# Designing an Antibody Fv Against an Acyl Carrier-Related Protein

The target is the peptide maturation system acyl carrier-related protein from Lachnospiraceae.

Target: MVEELKPMLENISGKKLDELCDDECLFSRKYAMNARDIVYFLVEIEERYGVVFDKEKINNPDFFTLKNISNELLAKRELKNC

Starting antibody, VH and VL: VH: QVQLQESGPGLVKPSETLSLTCTVSGGSVSNRKAFWGWIRQPPGKGLEWIGSITYLGLTSYNPSLKSRVTISVDTSKNQFSLKMNSMTAADTAVYYCARFDVKRDRIRPDLLHPAISYWGQGTLVTVSS VL: QSALTQPPSVSGAPGQRVAISCTGSSANIGGGQAVHWYQQLPRTAPKLLIYGNTERPSGVPDRFSGSQSGTSASLVITGLQPEDEADYFCQSYDFRNDMTVFGTGTKVTVL

This is the structural model for those sequences.
């Protein structure tokens, strides 16, 4: 999933994320994602993949890594397909 | 239906701090897709965006006001707030709280910058001795 | 300036067509940022009238239409009604400064 999510975030943010590690916090000063970028990323993921992330997950700032988002997306898609 | 209501003092002395609260009903400030913002309008004049905040506390501010503005969110009270320091007569205006929503262009699939779907009624703040 | 430019006022008789211009720059409209429009009736809060240059929210009459070209946008009201007398504001996004920008506002008068 990360390989699909990273290009999506690059398009939304207008930033090059080649060196972004999967477990790196998207709020870090290195990338400085603004409020628009994070909200747009969530909206795009939920609409594109037809999922809704749990409120408890997205209320925790530590959730916002490509790895955590990817893992949760895969879990939600697996339940939907069942 | 989502409703927004401003509350706070209608009169502020020069150099003092304005403190306004917006109470949200019929919806939640924890909405992951919303931006909660403040806009002001001097009497008989145009609209000026002050800033916005998300449920996670991520803020954006008008650069011309940034040094004296703080927007905060209180999810337990379903409220968000504005503090503006060092008030002057030029800050006399109607202050609106607002919910900005992400929109999608039907013709182009790209997400649009947010539009204001819900406005509060507005509260007049007068800065006077 | 951080504001979009609109004419201060336009007027028309009932049934006529009026148009309101909204002129920005390469930092906003000219850079591909959409235009939203708000109607503010006397002594009321504004309300969303048009979003995404052309889209009408539910409940907005089709006599209101929007367009965008280059660094400018336009709101057109056909079949002007007395209840259309209001202030109209355009809005866009300044992506260089990460800020919402409003137009200077246009008062529509119905003669």
């Amino acid at each position: 999933m990360v390989e699909e999510l990273k290009p999506m975030l690059e398009n939304i943010s207008g930033k090059k994320l080649d060196e972004l590690c999967d477990d790196e916090c998207l709020f870090s000063r290195k990338y400085a994602m603004n409020a628009r970028d994070i909200v747009y990323f969530l909206v795009e993921i939920e609409e594109r993949y037809g999922v809704v992330f749990d409120k408890e997950k997205i209320n925790n700032p530590d959730f916002f890594t490509l790895k955590n988002i990817s893992n949760e997306l895969l879990a939600k898609r697996e339940l939907k397909n069942c | 239906q989502v409703q927004l209501q401003e509350s706070g003092p209608g009169l502020v002395k020069p150099s003092e701090t304005l403190s306004l609260t917006c109470t949200v009903s019929g919806g939640s400030v924890s909405n992951r897709k919303a931006f909660w913002g403040w806009i002001r309008q001097p009497p008989g004049k145009g609209l000026e965006w002050i800033g916005s905040i998300t449920y996670l506390g991520l803020t954006s501010y008008n650069p011309s006001l940034k040094s004296r503005v703080t927007i905060s969110v209180d999810t337990s009270k379903n409220q968000f707030s504005l503090k503006m320091n060092s008030m002057t007569a030029a800050d006399t205006a109607v202050y609106y709280c607002a919910r900005f929503d992400v929109k999608r262009d039907r013709i182009r699939p790209d997400l649009l910058h947010p539009a204001i779907s819900y406005w509060g009624q507005g509260t007049l703040v007068t800065v006077s001795s | 300036q951080s504001a979009l430019t609109q004419p201060p006022s336009v007027s028309g008789a009932p049934g006529q067509r009026v148009a309101i211009s909204c002129t920005g720059s390469s930092a906003n409209i000219g850079g591909g940022q959409a235009v939203h429009w708000y109607q503010q009736l006397p002594r009321t809060a504004p309300k969303l009238l048009i979003y995404g240059n052309t889209e009408r929210p539910s409940g907005v009459p089709d006599r209101f239409s929007g367009s965008q070209s280059g660094t400018s946008a336009s709101l057109v009201i056909t079949g002007l009604q007395p209840e259309d007398e209001a202030d109209y504001f355009c809005q866009s996004y300044d992506f260089r400064n990460d800020m919402t920008v409003f137009g200077t506002g246009t008062k529509v008068t119905v003669l």

Every structure here, and every verdict on whether a change helped or hurt binding, came from computation and has not been tested by experiment.

## CDR-H3 beside Tyr40 and the glutamates

The first design carried the substitution VH Pro114Asp, in CDR-H3 (residues are numbered sequentially along each chain). The variant behaved as a much improved binder in the predictions, and it became the incumbent. Pro114 had only rested against the target's Tyr40. Asp114 kept that contact, added hydrogen bonds to Tyr40 from both its side chain and its backbone, and formed a salt bridge with the target's Arg36. A negative charge beside a positive one is a plausible reason for the gain.

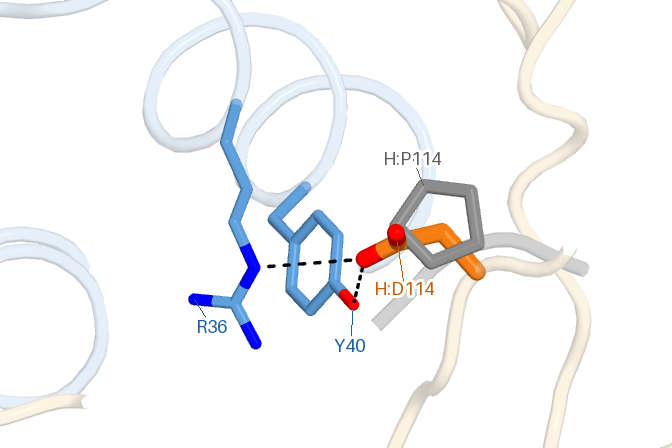
VH Pro114Asp beside target residues Arg36 and Tyr40, with the old side chain in gray, the new one in orange and the target in blue. Dashes in these pictures mark polar contacts in a single prediction; the text goes by what most predictions agree on, which may be fewer bonds.

The next substitution was VH Arg104Leu, also in CDR-H3. If it is made, binding to the target is predicted to be far poorer, so the incumbent stayed. Arg104 had formed salt bridges with the target's Glu44 and Glu47. Leu104 lay against Tyr40, Val43 and Glu44 instead, and the whole binder shifted its pose. Leucine has no charge to offer the two glutamates, which probably explains much of the loss.

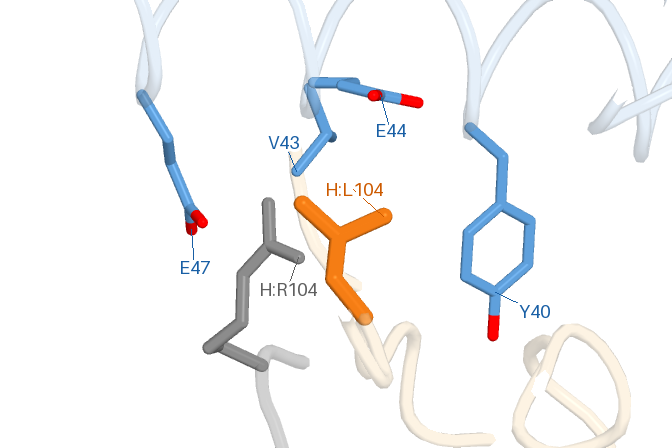
VH Arg104Leu near target residues Tyr40, Val43, Glu44 and Glu47.

## CDR-H1 and CDR-H2 along the Val39 to Val43 stretch

VH Lys33Arg, in CDR-H1, swapped one positive side chain for another. With it, the overall complex seemed about as tightly bound in the model, and the incumbent was kept. Lys33 had sat against the target's Val43. Arg33 did the same while also reaching Glu47, with a salt bridge. That extra link brought no clear predicted benefit, and the contacts don't say why.

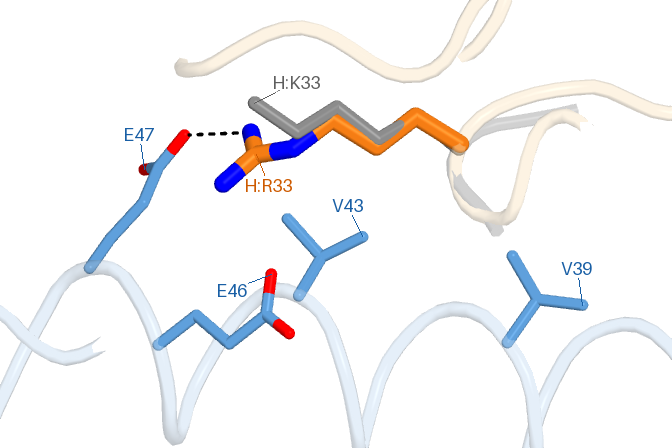
VH Lys33Arg near target residues Val39, Val43, Glu46 and Glu47.

VH Thr54Asp came next, in CDR-H2. This variant behaved as an improved binder in the predictions and replaced the incumbent. Thr54 had touched the target's Ala35, whereas Asp54 lay against Val39. An acid gains little from a valine, so its own contact doesn't explain the result. Elsewhere, VH Lys33 now formed a salt bridge with Glu47, while VH Tyr55 lost a hydrogen bond to the backbone of Ile58. The source of the improvement remains unclear.

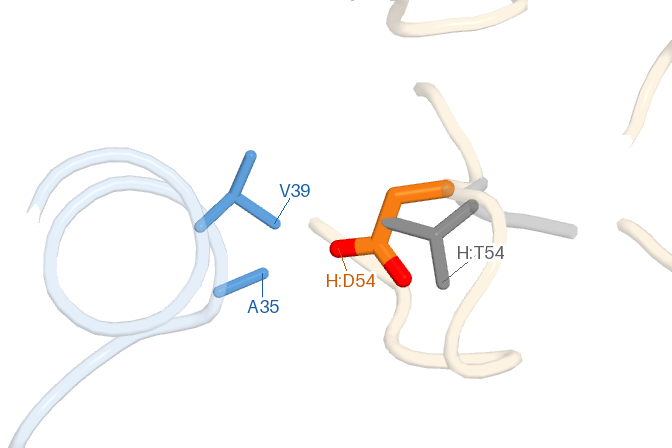
VH Thr54Asp near target residues Ala35 and Val39, with the old binder laid onto the new pose.

VH Leu58Val shortened a nonpolar side chain in CDR-H2. If it is made, binding is predicted to be poorer, and the incumbent stood. Leu58 had nestled among the target's Phe27, Ala35 and Ile38. Val58 kept the first two but exchanged Ile38 for the polar Asn34. The smaller side chain probably fills this nonpolar spot less well.

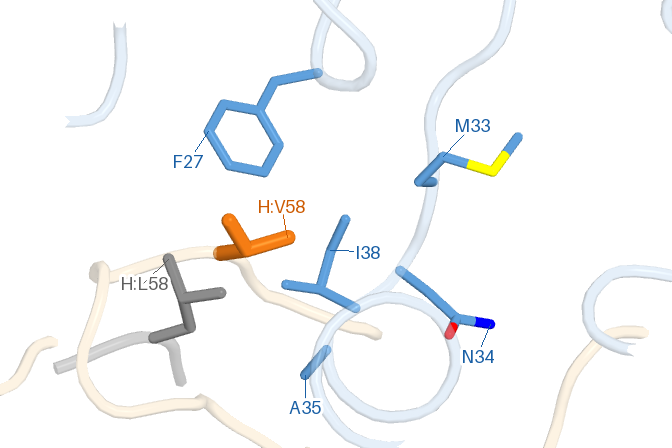
VH Leu58Val near target residues Phe27, Met33, Asn34, Ala35 and Ile38.

## CDR-H3 paired with its neighbours

Two substitutions then came together: VH Ser60Tyr in CDR-H2 and VH Asp110His in CDR-H3. With both, the overall complex seemed more loosely bound in the model, so neither was carried forward. Ser60 had only brushed Ala35, while Tyr60 settled against the target's Asn34 and Arg36. Asp110 had made slight contact with Asn11 and Glu44, of which His110 kept only Asn11. The new tyrosine contacts evidently didn't compensate, but nothing here shows which change did the harm.

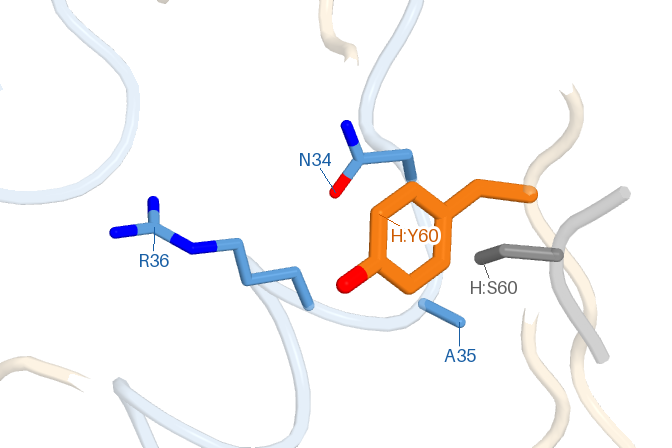
VH Ser60Tyr near target residues Asn34, Ala35 and Arg36.

The next design joined VH Phe35Leu in CDR-H1 with VH Arg104Phe in CDR-H3. The variant behaved as a badly compromised binder in the predictions, leaving the incumbent in place. Phe35 had lain against the target's Arg36, Val39 and Tyr40; Leu35 kept the first two and touched Ala35 instead of Tyr40. Phe104 still met Glu44 and Glu47, but without Arg104's salt bridges. Losing that charge is a likely contributor, given the earlier Arg104Leu result, though this pair cannot separate the two effects.

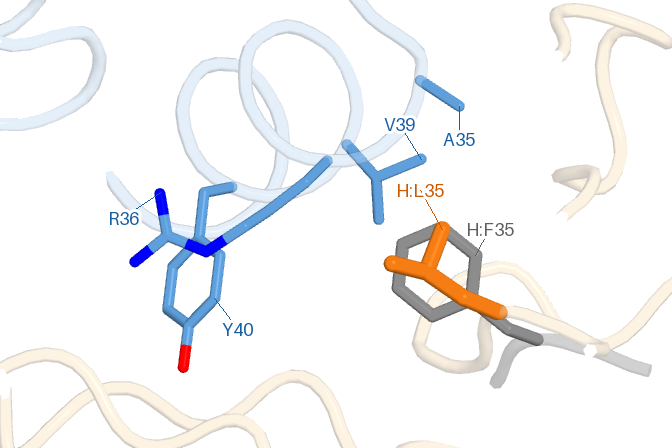
VH Phe35Leu near target residues Ala35, Arg36, Val39 and Tyr40.

VH Leu112Glu, in CDR-H3, was paired with VL Tyr93Gln, in CDR-L3. If both are made, binding is predicted to be far poorer, and the incumbent held. Leu112 had rested on the target's Tyr40 and Val43, while VL Tyr93 had hydrogen-bonded to Asn34 and lain against Arg36. The model could not place the altered binder reliably, so there are no new contacts to compare. A charged glutamate is a poor substitute for leucine beside Val43, but the glutamine may have contributed too.

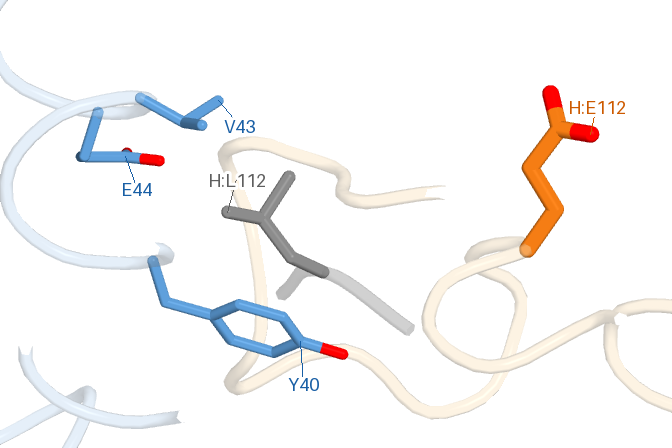
VH Leu112Glu, laid onto the earlier design's pose, near target residues Tyr40, Val43 and Glu44.

## Around Glu46 and Arg36

VH Arg32His changed a CDR-H1 residue. With it, the overall complex seemed about as tightly bound in the model, and the incumbent was retained. Arg32 had formed a salt bridge with the target's Glu46, a side-chain hydrogen bond to the backbone of Phe53, and a contact with Val52. His32 hydrogen-bonded to Glu46 and lay against Leu42 and Ile58. Keeping a polar link to Glu46 may be why so little changed.

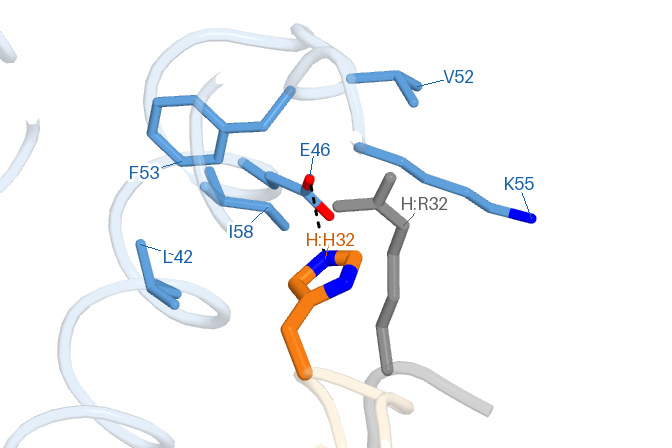
VH Arg32His near target residues Leu42, Glu46, Val52, Phe53, Lys55 and Ile58.

VH Asp114Tyr returned to the CDR-H3 position beside Arg36. This variant behaved as a badly compromised binder in the predictions, and Asp114 was kept. The aspartate's salt bridge with Arg36 and its hydrogen bonds to Tyr40 disappeared. Tyr114 instead lay against Asn34, Arg36 and Asp37, hydrogen-bonding to Asp37, and the pose shifted. Tyrosine has several contacts here but no negative charge for Arg36, which may account for part of the loss.

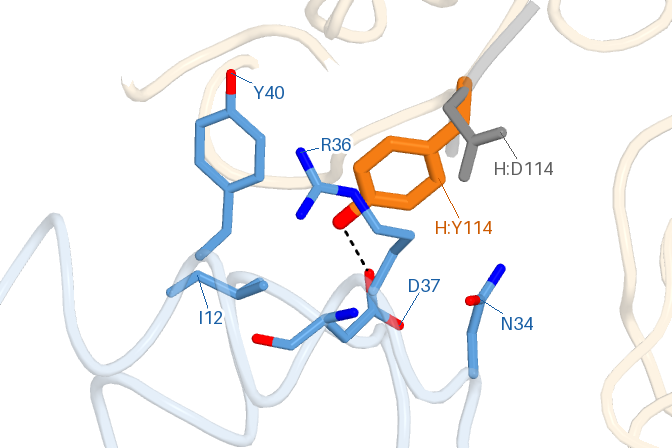
VH Asp114Tyr near target residues Ile12, Asn34, Arg36, Asp37 and Tyr40, with the old binder laid onto the new pose.

VH Arg104Asn in CDR-H3 was combined with VL Tyr93Ser in CDR-L3. If both are made, binding is predicted to be far poorer, so the incumbent remained. Arg104's salt bridges with Glu44 and Glu47 gave way to a faint contact between Asn104 and Glu47. VL Ser93 lost the tyrosine's hydrogen bond to Asn34 and kept only a slight touch on Arg36. Asparagine is polar but uncharged, a probable weakness opposite two glutamates, though the shares of the two changes are unknown.

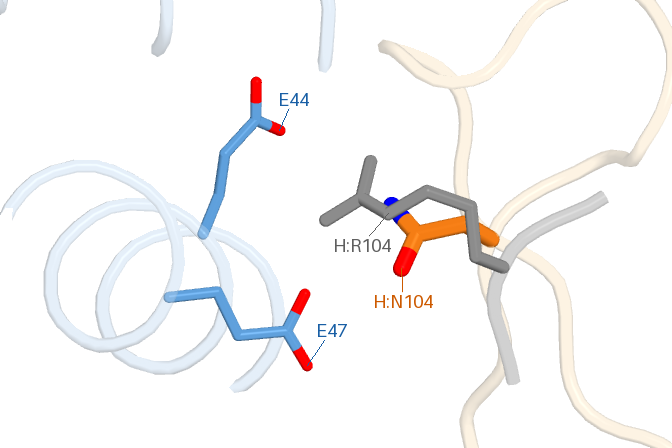
VH Arg104Asn near target residues Glu44 and Glu47.

VL Gln33Met, in CDR-L1, was tried alone. With it, the overall complex seemed about as tightly bound in the model, and the incumbent stayed. Gln33 had hydrogen-bonded to the target's Arg36, which Met33 hardly reached. The salt bridge between VH Asp114 and Arg36 was missing from this model as well. That the prediction barely moved suggests that no single contact with Arg36 should be given too much credit.

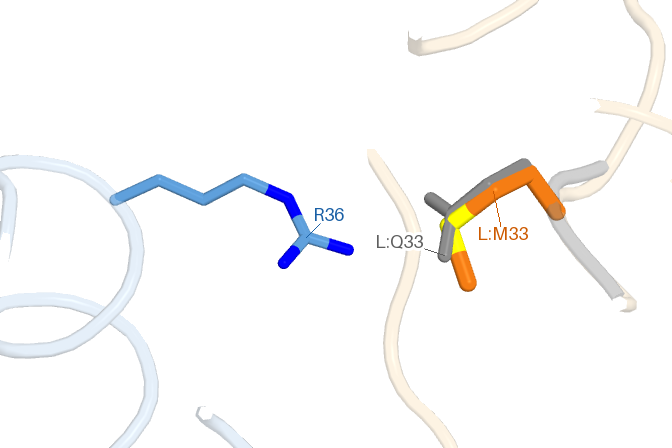
VL Gln33Met near target residue Arg36.

## The heavy-chain loops together

VH Leu56Trp put a large aromatic side chain in CDR-H2. The variant behaved as a binder equivalent to the incumbent in the predictions, and the incumbent was kept. Leu56 had touched the target's Ile58 and Phe64. Trp56 kept Ile58, lost Phe64, and spread over Leu42, Phe53 and Lys55. Both side chains are nonpolar, which may be why this area accepted either.

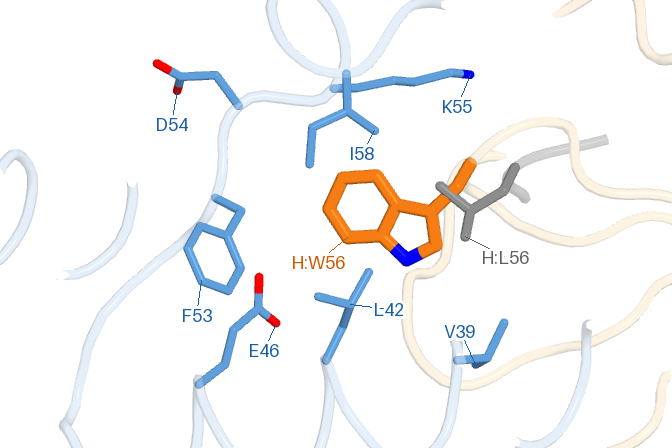
VH Leu56Trp near target residues Val39, Leu42, Glu46, Phe53, Asp54, Lys55 and Ile58.

VH Phe35Ser in CDR-H1 came with VH Leu112Ile in CDR-H3. If both are made, binding is predicted to be far poorer, and the incumbent held. Phe35 had covered Arg36, Val39 and Tyr40, and Leu112 had rested on Tyr40 and Val43. The altered binder could not be placed with confidence. Serine is far smaller than phenylalanine and more polar, so it is the likelier culprit, but the pair leaves this open.

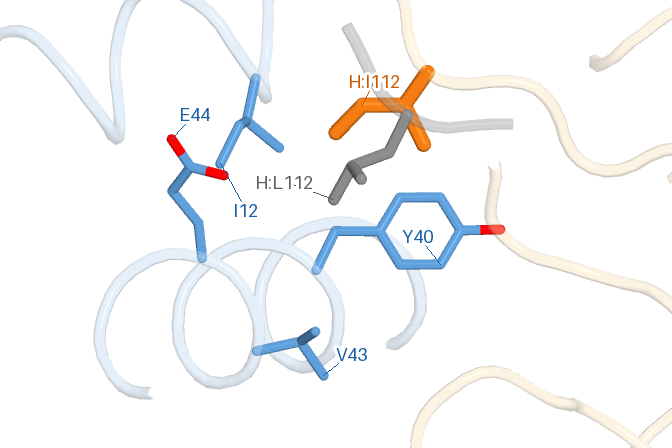
VH Leu112Ile near target residues Ile12, Tyr40, Val43 and Glu44.

VH Lys33Arg then reappeared, this time alongside VH Leu111Arg in CDR-H3. With both, the overall complex seemed more tightly bound in the model, and the pair entered the incumbent. Lys33 had touched Val43 and bridged to Glu47; Arg33 kept both and added a salt bridge with Glu46, while VH Arg32 lost its own. Leu111 had grazed Asn11, and Arg111 made no steady contact. Lys33Arg alone had changed little before Thr54Asp was present, so the gain cannot be assigned to either substitution.

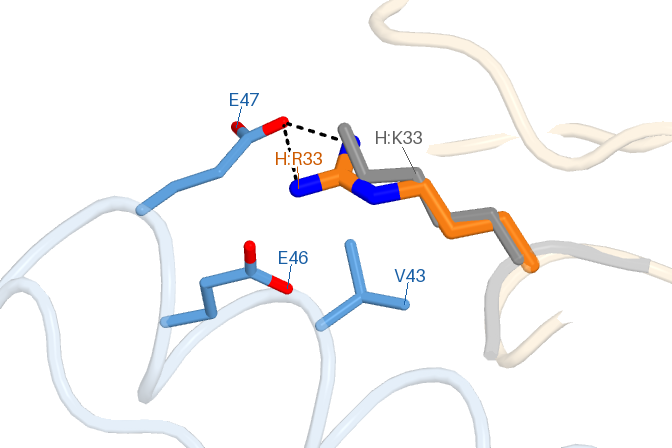
VH Lys33Arg near target residues Val43, Glu46 and Glu47.

Another pair was VH Tyr55Leu in CDR-H2 and VH Asp110Val in CDR-H3. The variant behaved as a badly compromised binder in the predictions, and the incumbent was unchanged. Leu55 still lay against the target's Ile58, as Tyr55 had. Asp110's backbone hydrogen bond to Asn11 vanished, and Val110 found no steady contact. These modest differences don't explain so large a predicted loss, nor which change caused it.

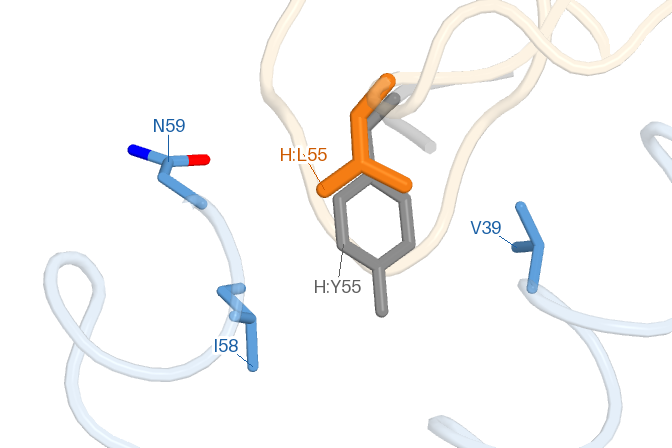
VH Tyr55Leu near target residues Val39, Ile58 and Asn59, with the old binder laid onto the new pose.

The best design overall therefore carried VH Pro114Asp, Thr54Asp, Lys33Arg and Leu111Arg, and was predicted to bind far better than the starting antibody.

Final antibody, VH and VL: VH: QVQLQESGPGLVKPSETLSLTCTVSGGSVSNRRAFWGWIRQPPGKGLEWIGSIDYLGLTSYNPSLKSRVTISVDTSKNQFSLKMNSMTAADTAVYYCARFDVKRDRIRPDRLHDAISYWGQGTLVTVSS VL: QSALTQPPSVSGAPGQRVAISCTGSSANIGGGQAVHWYQQLPRTAPKLLIYGNTERPSGVPDRFSGSQSGTSASLVITGLQPEDEADYFCQSYDFRNDMTVFGTGTKVTVL

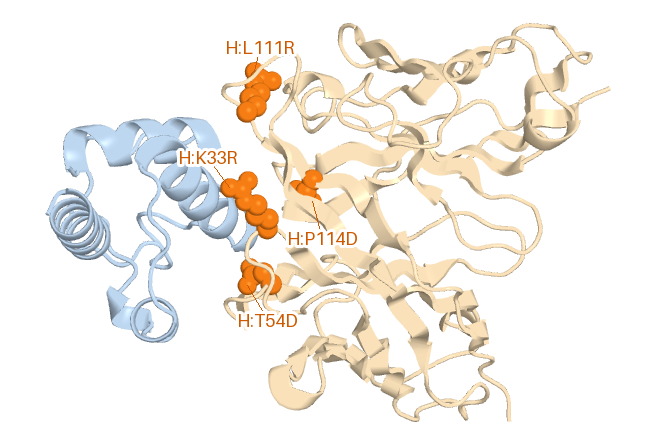
The whole final complex, with the target in pale blue, the binder in pale orange and the side chains that differ from the start as orange spheres.

## What this target wants from a binder

The predictions favor matching charge to charge. At VH 104, arginine suits Glu44 and Glu47; leucine alone was much worse, and phenylalanine and asparagine also failed, each with a partner. At VH 114, aspartate beside Arg36 and Tyr40 was favored over both proline and tyrosine. VH 33 works with lysine or arginine near Glu46 and Glu47.

Between the charges, the predictions favor nonpolar bulk. Leucine at VH 58 did better than valine near Phe27, Ala35 and Ile38. Phenylalanine at VH 35 and leucine at VH 112 look worth keeping against Val39, Tyr40 and Val43, though both were only changed in pairs. Aspartate at VH 54 was favored over threonine for reasons the contacts don't reveal.

Some positions look tolerant: histidine at VH 32, tryptophan at VH 56 and methionine at VL 33 all seemed neutral. The changes to avoid are losing the positive charge at VH 104 or the negative one at VH 114. More tentatively, since each was tested only in company, caution is also favored in changing VH Tyr55, VH Ser60, VH Asp110 and VL Tyr93.